# Binder mutations against an octopus universal stress protein

The target is the octopus universal stress protein in QAH/OAS sulfhydrylase 3'region, isoform X1.

Target sequence: MAQERTIVIAVDGSSDSEYAFNWTIENILKENDYLICAHCPEPMPLTTGDPVTISNQFKVIEDGVQHLIAKFAEILKKKSIKGKVLRLTGKPKEAIIAASKEEKANMIVTGTRGLGIVGRTILGSVSDYVAHNAQIPVVIVRKE

Starting minibinder: DAEFIRIARLVAFQIADSFEDAVEEKDYKQQVFLLKLARGLKRMVEAARRESTDPDERRQASKVISMLEAVERRFREAAASGDGEELRRYANQ

Structure prediction before any mutation:
Amino acid sequence: MAQERTIVIAVDGSSDSEYAFNWTIENILKENDYLICAHCPEPMPLTTGDPVTISNQFKVIEDGVQHLIAKFAEILKKKSIKGKVLRLTGKPKEAIIAASKEEKANMIVTGTRGLGIVGRTILGSVSDYVAHNAQIPVVIVRKE
Amino acid sequence: DAEFIRIARLVAFQIADSFEDAVEEKDYKQQVFLLKLARGLKRMVEAARRESTDPDERRQASKVISMLEAVERRFREAAASGDGEELRRYANQ
């Protein structure tokens, strides 16, 4: 039996991450690969407020997160892609690496945050951290 | 209800994580704020647990309460440490 790879792709709903997702499906993913779409929302700072206000703020953010998770889950289903969508907690940069280790991933794929003033790619904090700290291959997919 | 308890778990996780950051940074005002937040959230989750008739909801609520009680224990540990006098001073303000 052929060895199956596990690929973790970081997704955040941005056009950069959506581009990276589609590019990965078209150019990296093989028939027996297992694709993990990992989303870790940026933690909202806990600076002021009471428990009710903070819980309401978290609910708004989480509703958006669940919508994103459902979107990727539906895409995996419609395209018959073997994989799952993971909602991660904690600091995104650390959470992506931790999830890749827990899932025994062979590769991490990230997009970029966006373009600079003259079309230069600016790495977001997650892709920059993953590129420097992951101990497995990292692919940074750049949206031209 | 189940949605509130799920949200409270996310809040509790971030309280705990932020508390450890505040301890490392010796941010005593933040530690006191997070303790008060943890206590307030715990009271809300305890109330939700009392009103729930769903065993799974009650079990999840108990897990959230345990997470928040761990923050209270960490605060007591920090207050008993070498930096504890300064932390207790902030807590009394």

Every structure and binding outcome here comes from computation, not measurement.

## Round 1: Gln14Met, Phe33Asn, Leu41Tyr

Q: Binder Gln14 touches target Pro43, Met44, Leu46 and Phe58, hydrogen-bonding to Met44's backbone. Binder Phe33 covers target loop residues Leu46 to Thr48, and binder Leu41 grazes target Pro51 and Ser55. How do these mutations affect predicted binding?

A: Negatively, so the starting design remains the template, the best so far. Asn33 hydrogen-bonds to the loop's backbone and Tyr41 to target Ser55, but these gains may not repay the loss of Gln14's bond, which methionine cannot make.

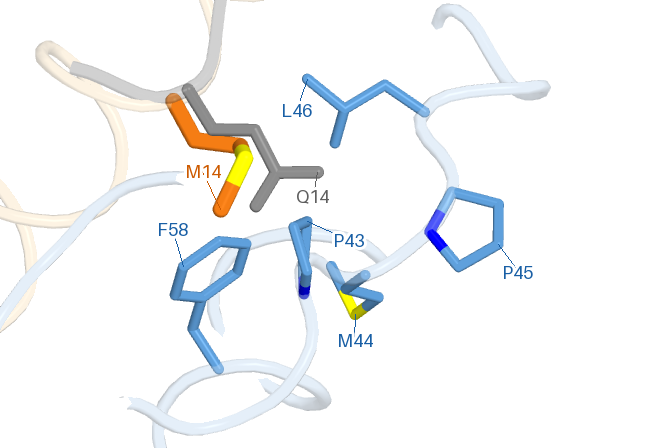
Gln14Met near target Pro43, Met44, Leu46 and Phe58, with the old side chain gray, the new orange and target residues blue. Here and below, any dashes link polar atoms that lie close in one sampled model; only those that persist from model to model count as bonds in the text.

## Round 2: Arg6Lys, Val11His, Leu37Asn

Q: On the binder's first helix, Arg6 forms a salt bridge with target Glu62, and Val11 meets target Ile54 and Phe58. On its second, Leu37 meets target Pro51 and Ile54. What is the expected binding outcome?

A: Probably much diminished binding, so the template stays. No reliable bound arrangement emerges, leaving contacts unknown. Polar histidine and asparagine may suit this hydrophobic patch poorly.

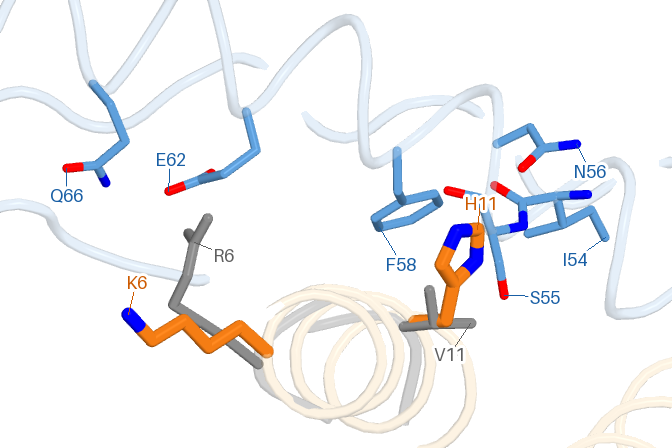
Val11His and Arg6Lys, overlaid on the template's pose, near target Ile54, Phe58 and Glu62.

## Round 3: Asp17Tyr, Ser18Thr, Phe33Val

Q: Binder Asp17 pairs with target Lys91, while binder Ser18 brushes target Leu46 and binder Phe33 covers target Leu46 to Thr48. Are these mutations bad news for binding?

A: No, predicted binding rises, and this becomes the template. Tyr17 trades the salt bridge for packing against target Pro43, Gly90 and Lys91, and Thr18 still only brushes Leu46. Val33 keeps just target Thr48, while binder Leu37 and Leu41 gain packing. The new ring and a closer fit around the loop may both contribute.

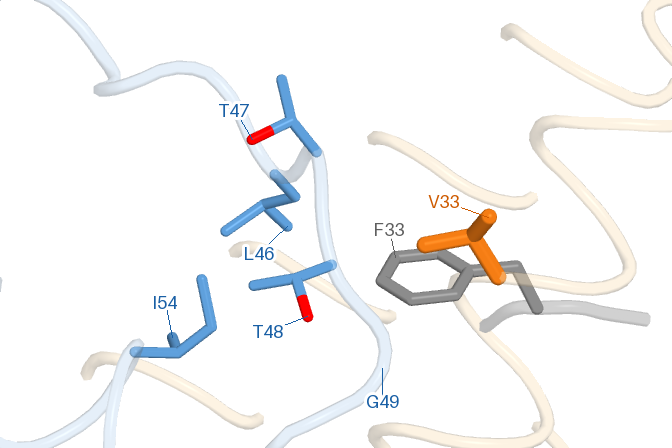
Phe33Val beside target Leu46, Thr47 and Thr48.

## Round 4: Arg6Tyr, Val11Ile, Met44Leu

Q: Binder Arg6 pairs with target Glu62, binder Val11 meets target Ile54 and Phe58, and the binder's Met44 rests on target Pro51 and Val52. Is the mutant predicted to bind better?

A: Yes, and it becomes the template. Tyr6 both packs against and hydrogen-bonds to Glu62, Ile11 adds target Ser55, and Leu44 keeps only Pro51. Tyrosine's combination of ring and hydroxyl may help, though its effect is not isolated.

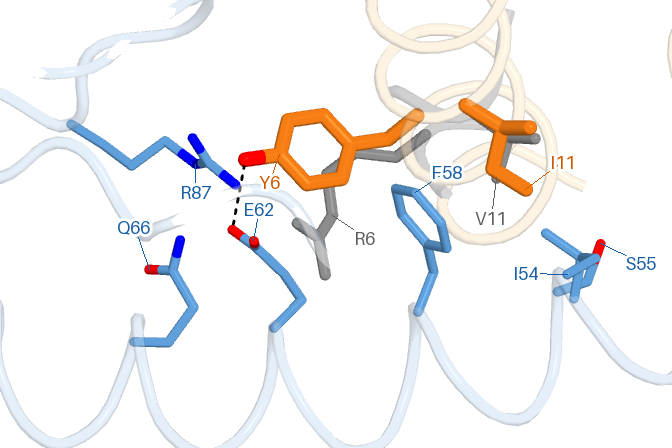
Val11Ile and Arg6Tyr near target Ile54, Ser55, Phe58 and Glu62.

## Round 5: Glu3Trp, Leu10Tyr, Gln14Leu

Q: Binder Glu3 pairs with target Lys59, near the like-charged Asp63. Binder Leu10 touches target Phe58, Glu62 and Arg87, and binder Gln14 bonds to the target's Met44 backbone. Do these mutations hurt or help predicted binding?

A: They hurt greatly, and the template stays. The model finds no convincing complex. Tryptophan removes a charge, leucine cannot hydrogen-bond, and tyrosine may crowd Phe58, so several causes are plausible.

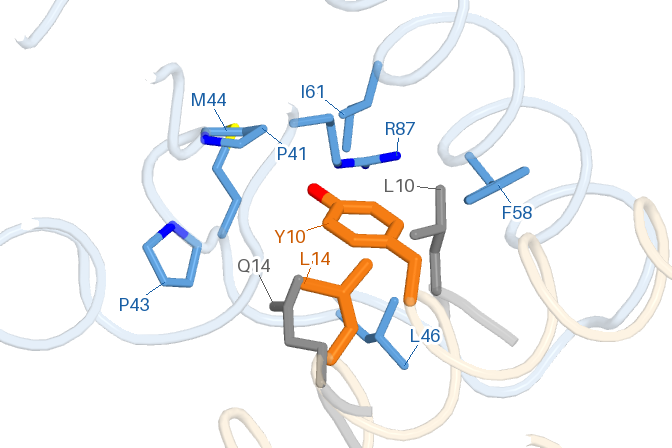
Leu10Tyr and Gln14Leu near target Met44, Leu46, Phe58 and Arg87.

## Round 6: Ile11Gly, Leu37Gln

Q: Binder Ile11 contacts target Ile54, Ser55 and Phe58, and binder Leu37 contacts target Leu46, Gly49, Pro51 and Ile54. How is predicted binding affected?

A: Very negatively, so the template holds. Gly11 scarcely reaches Phe58. Gln37 keeps Ile54 and bonds to the target's Thr47 backbone, but loses its other packing. The hydrophobic core is probably depleted, and glycine may also weaken the helix.

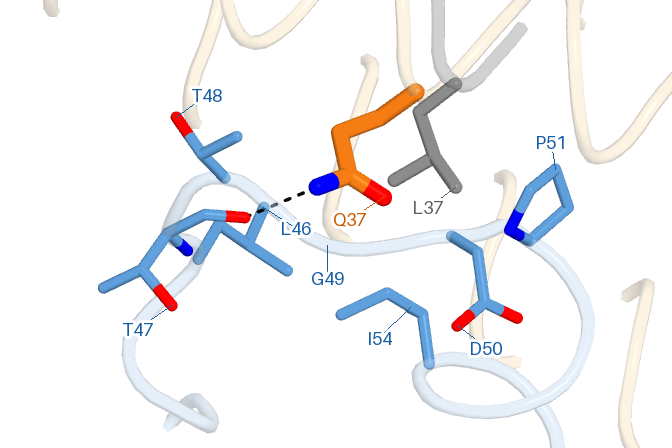
Leu37Gln near target Thr47, Pro51 and Ile54.

## Round 7: Ile11Val, Phe13Ile

Q: Binder Ile11 touches target Ile54, Ser55 and Phe58, while binder Phe13 has no consistent partner in the template. What binding outcome is expected?

A: Probably improved binding, making this the template. Val11 gives up Ser55, but Ile13 settles on target Thr89. Binder Ile7 gains target Ser55 and Lys59, and binder Thr18 gains target Leu46, suggesting that the first helix sits more snugly.

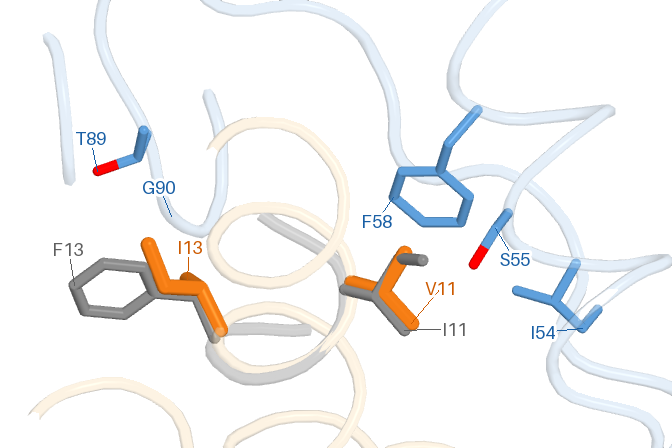
Ile11Val and Phe13Ile near target Ile54, Phe58 and Thr89.

## Round 8: Tyr6Arg, Arg9Tyr, Leu10Phe

Q: Binder Tyr6 bonds to target Glu62, binder Arg9 grazes target Thr89, and binder Leu10 touches target Phe58, Glu62 and Arg87. Is this bad news for binding?

A: Yes, predicted binding suffers, and the template stays. Arg6 regains its salt bridge, Tyr9 finds no stable partner, and Phe10 adds Thr89. These contacts do not explain the decline, though it fits a preference for tyrosine at position 6.

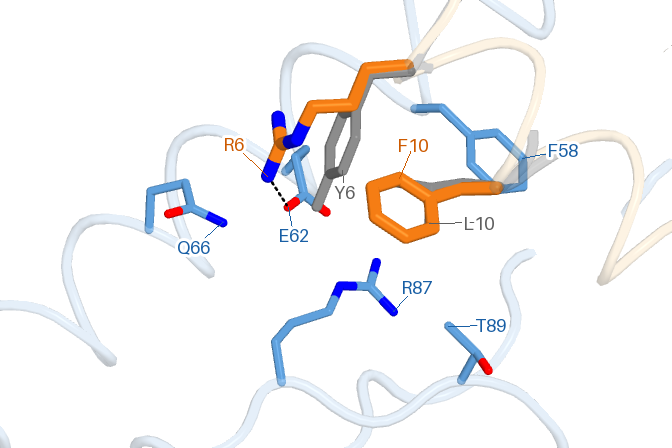
Leu10Phe and Tyr6Arg near target Phe58, Glu62, Arg87 and Thr89.

## Round 9: Glu3Tyr, Leu37Asn

Q: Binder Glu3 pairs with target Lys59, and binder Leu37 nestles against target Gly49, Pro51 and Ile54. Is the mutant predicted to bind better?

A: No, worse, so it is dropped. Tyr3 touches Lys59 and bonds to target Asp63, without a salt bridge. Asn37 bonds to the target's Thr48 backbone but loses Gly49 and Pro51, and other loop contacts lapse. New hydrogen bonds seem a poor trade for these losses.

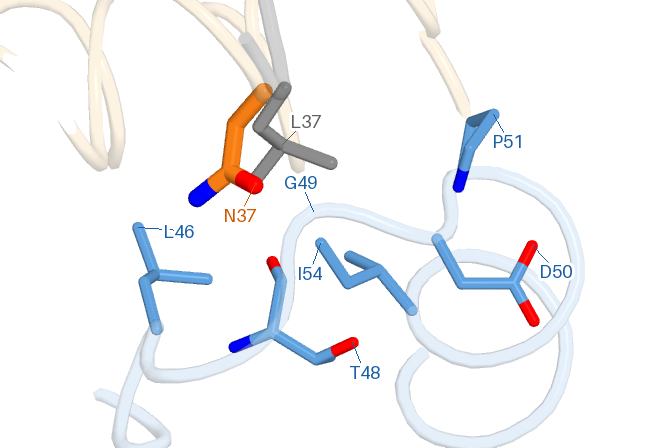
Leu37Asn near target Thr48, Gly49, Pro51 and Ile54.

## Round 10: Thr18Glu, Asp21Ile, Leu34Met

Q: Binder Thr18 and Leu34 both touch target Leu46, and binder Asp21 pairs with target Lys91. Do these mutations hurt or help predicted binding?

A: They hurt badly, and the template stays. Glu18 and Met34 still reach Leu46, but Ile21 has no partner, and binder Gln30 loses its bond to Leu46's backbone. Breaking the salt bridge and putting a charge beside leucine are both plausible costs.

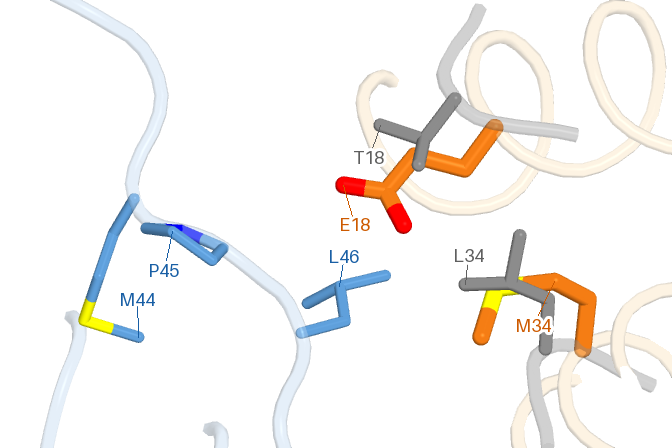
Thr18Glu and Leu34Met near target Met44, Pro45 and Leu46.

## Round 11: Ile7Val, Leu37Ala

Q: Binder Ile7 lies along the target helix at Ser55, Phe58, Lys59 and Glu62, and binder Leu37 meets target Gly49, Pro51 and Ile54. How is predicted binding affected?

A: Negatively, so the template holds. Val7 loses Glu62, and Ala37 keeps only Gly49. Both remain hydrophobic but are probably too short to fill their spaces.

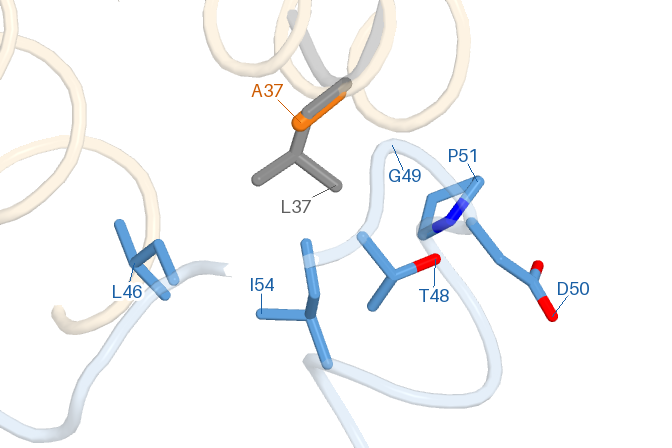
Leu37Ala near target Gly49, Pro51 and Ile54.

## Round 12: Glu3Asn, Tyr17Gln, Asp21Leu

Q: Binder Glu3 and Asp21 pair with target Lys59 and Lys91, respectively, and binder Tyr17 rests on target Gly90 and Lys91. What binding outcome is expected?

A: Probably much weaker binding, so the template stays. None of the new residues holds a lasting contact. Losing the salt bridges and the ring likely loosens both ends of the first helix.

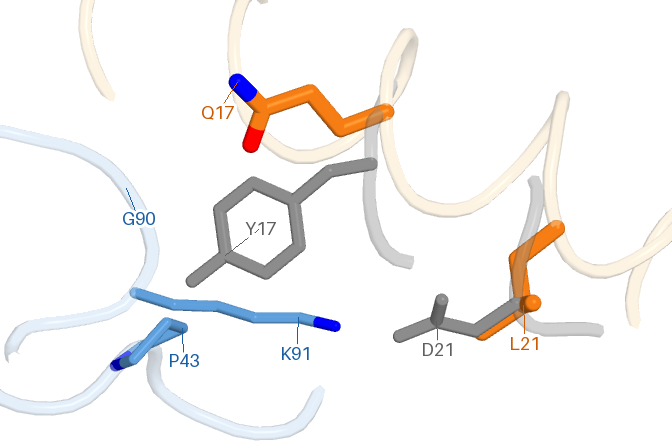
Tyr17Gln and Asp21Leu near target Pro43, Gly90 and Lys91.

## Round 13: Tyr17Phe, Val33Ile

Q: Binder Tyr17 rests on target Gly90 and Lys91, and binder Val33 on target Thr48. Are these mutations bad news for binding?

A: No, the prediction is roughly neutral, and the template stays. Phe17 keeps those contacts and adds target Pro43, while Ile33 adds target Thr47. The ring at position 17 seems to matter more than its hydroxyl.

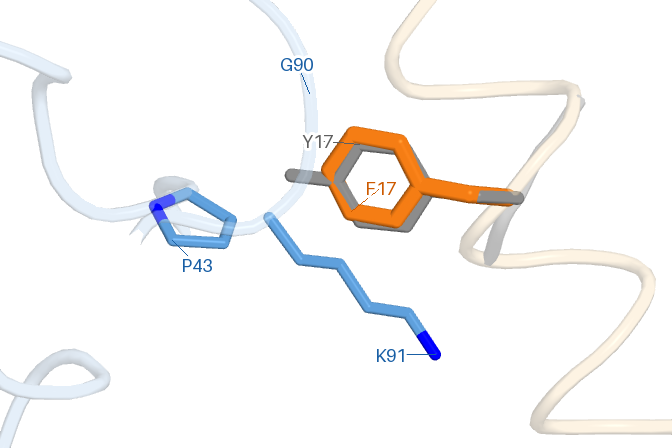
Tyr17Phe near target Pro43, Gly90 and Lys91.

## Round 14: Phe4Tyr, Tyr6Phe, Leu37Phe

Q: Binder Phe4 skims target Ser55, binder Tyr6 bonds to target Glu62, and binder Leu37 meets target Gly49, Pro51 and Ile54. Is the mutant predicted to bind better?

A: No, far worse, so it is dropped. Tyr4 has no firm contact, and Phe6 touches Glu62 without a hydrogen bond. Phe37 gains target Leu46 and Thr48 but loses Pro51, while binder Thr18 and Val33 lose their loop contacts. The missing hydroxyl or the bulkier ring could be responsible.

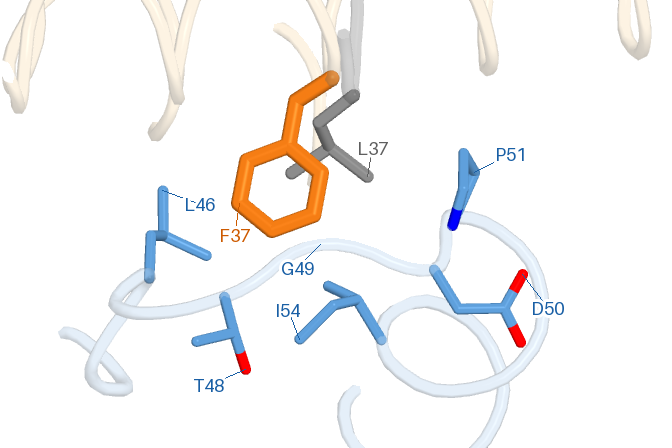
Leu37Phe near target Leu46, Thr48, Pro51 and Ile54.

## Round 15: Ile13Gln, Gln14Met, Asp21Asn

Q: Binder Ile13 touches target Thr89, binder Gln14 bonds to the target's Met44 backbone, and binder Asp21 pairs with target Lys91. Does this set hurt or help predicted binding?

A: It hurts sharply, and the template stays. Gln13 and Asn21 lack stable partners, and Met14 packs without the hydrogen bond. Asparagine resembles aspartate in shape, so charge may be what position 21 needs.

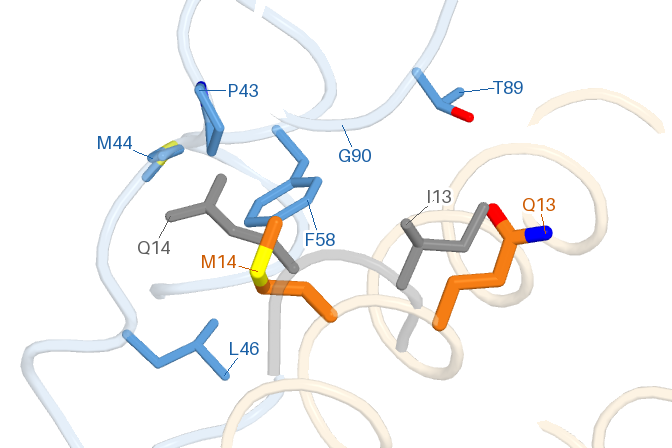
Gln14Met and Ile13Gln near target Met44, Leu46, Phe58 and Thr89.

## Round 16: Ile7Val, Gly40Trp

Q: Binder Ile7 spans target Ser55, Phe58, Lys59 and Glu62, and binder Gly40 only grazes target Pro51. How is predicted binding affected?

A: Very negatively, so the template holds. Val7 again loses Glu62. Trp40 reaches target Asp50 and Pro51, but binder Leu10, Thr18 and Val33 each shed packing, so its bulk may shift the binder.

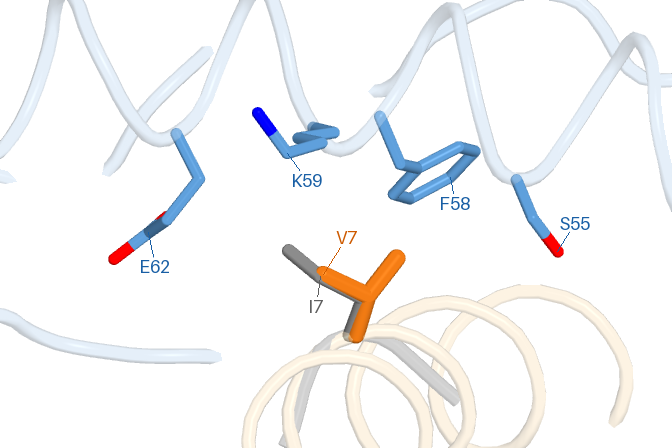
Ile7Val near target Ser55, Phe58, Lys59 and Glu62.

## Round 17: Tyr6Lys, Val11Ile, Gln14Trp

Q: Binder Tyr6 bonds to target Glu62, and binder Val11 meets target Ile54 and Phe58. Binder Gln14 touches target Pro43, Leu46 and Phe58 and bonds to Met44's backbone. What binding outcome is expected?

A: Probably diminished binding, so the template stays. Lys6 fails to hold Glu62, and binder Glu3 loses its salt bridge. Ile11 adds target Ser55, while Trp14 gains target Pro45 and Thr47 but loses Leu46 and the backbone bond. The extra packing apparently cannot replace the polar contacts.

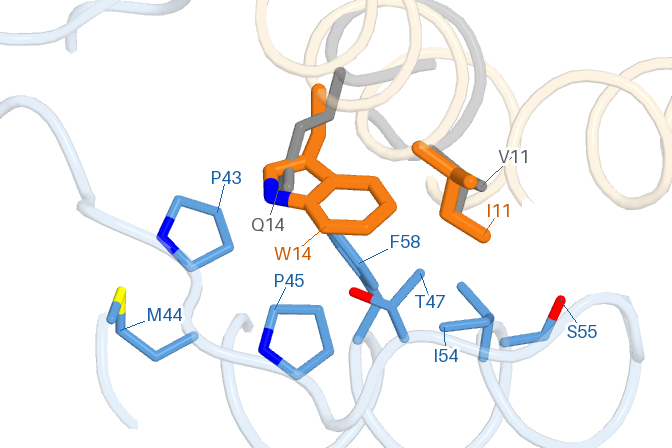
Gln14Trp and Val11Ile near target Pro45, Thr47, Ser55 and Phe58.

## Round 18: Val11Ile, Tyr17Trp

Q: Binder Val11 meets target Ile54 and Phe58, and binder Tyr17 rests on target Gly90 and Lys91. Is this bad news for binding?

A: No, predicted binding is about the same, and the template stays. Ile11 adds target Ser55 and Trp17 adds target Pro43, while binder Thr18 loses target Leu46. Both positions seem to tolerate a larger side chain of the same kind.

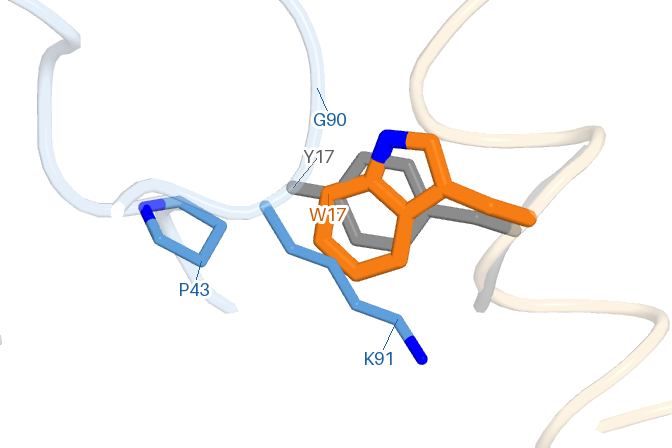
Tyr17Trp near target Pro43, Gly90 and Lys91.

## What this target wants from a binder

The best design comes from round 7. It carries Arg6Tyr, Phe13Ile, Asp17Tyr, Ser18Thr, Phe33Val and Met44Leu, and is predicted to bind far better than the start, with a confidently modelled interface.

Final sequence: DAEFIYIARLVAIQIAYTFEDAVEEKDYKQQVVLLKLARGLKRLVEAARRESTDPDERRQASKVISMLEAVERRFREAAASGDGEELRRYANQ

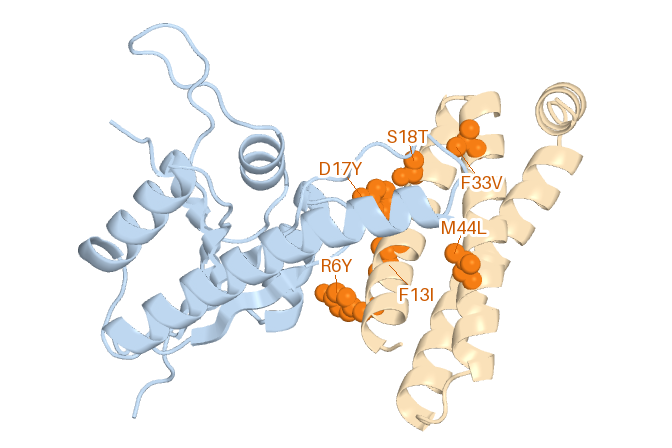
The final complex, with the target pale blue, the binder pale orange and side chains that differ from the start as orange spheres.

Because mutations come in groups, each positional preference is an inference. The predictions favor an aliphatic core: binder Ile7, Leu10 and valine or isoleucine at 11 around target Phe58, with binder Leu37 against target Gly49, Pro51 and Ile54. Binder Thr18, Val33, Leu34, Leu41 and Leu44 support the target's Leu46 to Pro51 stretch. Toward target Thr89 to Lys91, the binder fares best with isoleucine at 13 and an aromatic ring at 17.

The favored polar contacts join binder Tyr6 to target Glu62, binder Gln14 and Gln30 to the target's Met44 and Leu46 backbone, and binder Glu3 and Asp21 to target Lys59 and Lys91.

The predictions argue against replacing binder Gln14, removing those acidic charges, shortening Ile7, putting glycine or histidine at 11, or adding bulk at 40. At position 37, every smaller, polar or aromatic substitute tried appears in a design with weaker predicted binding.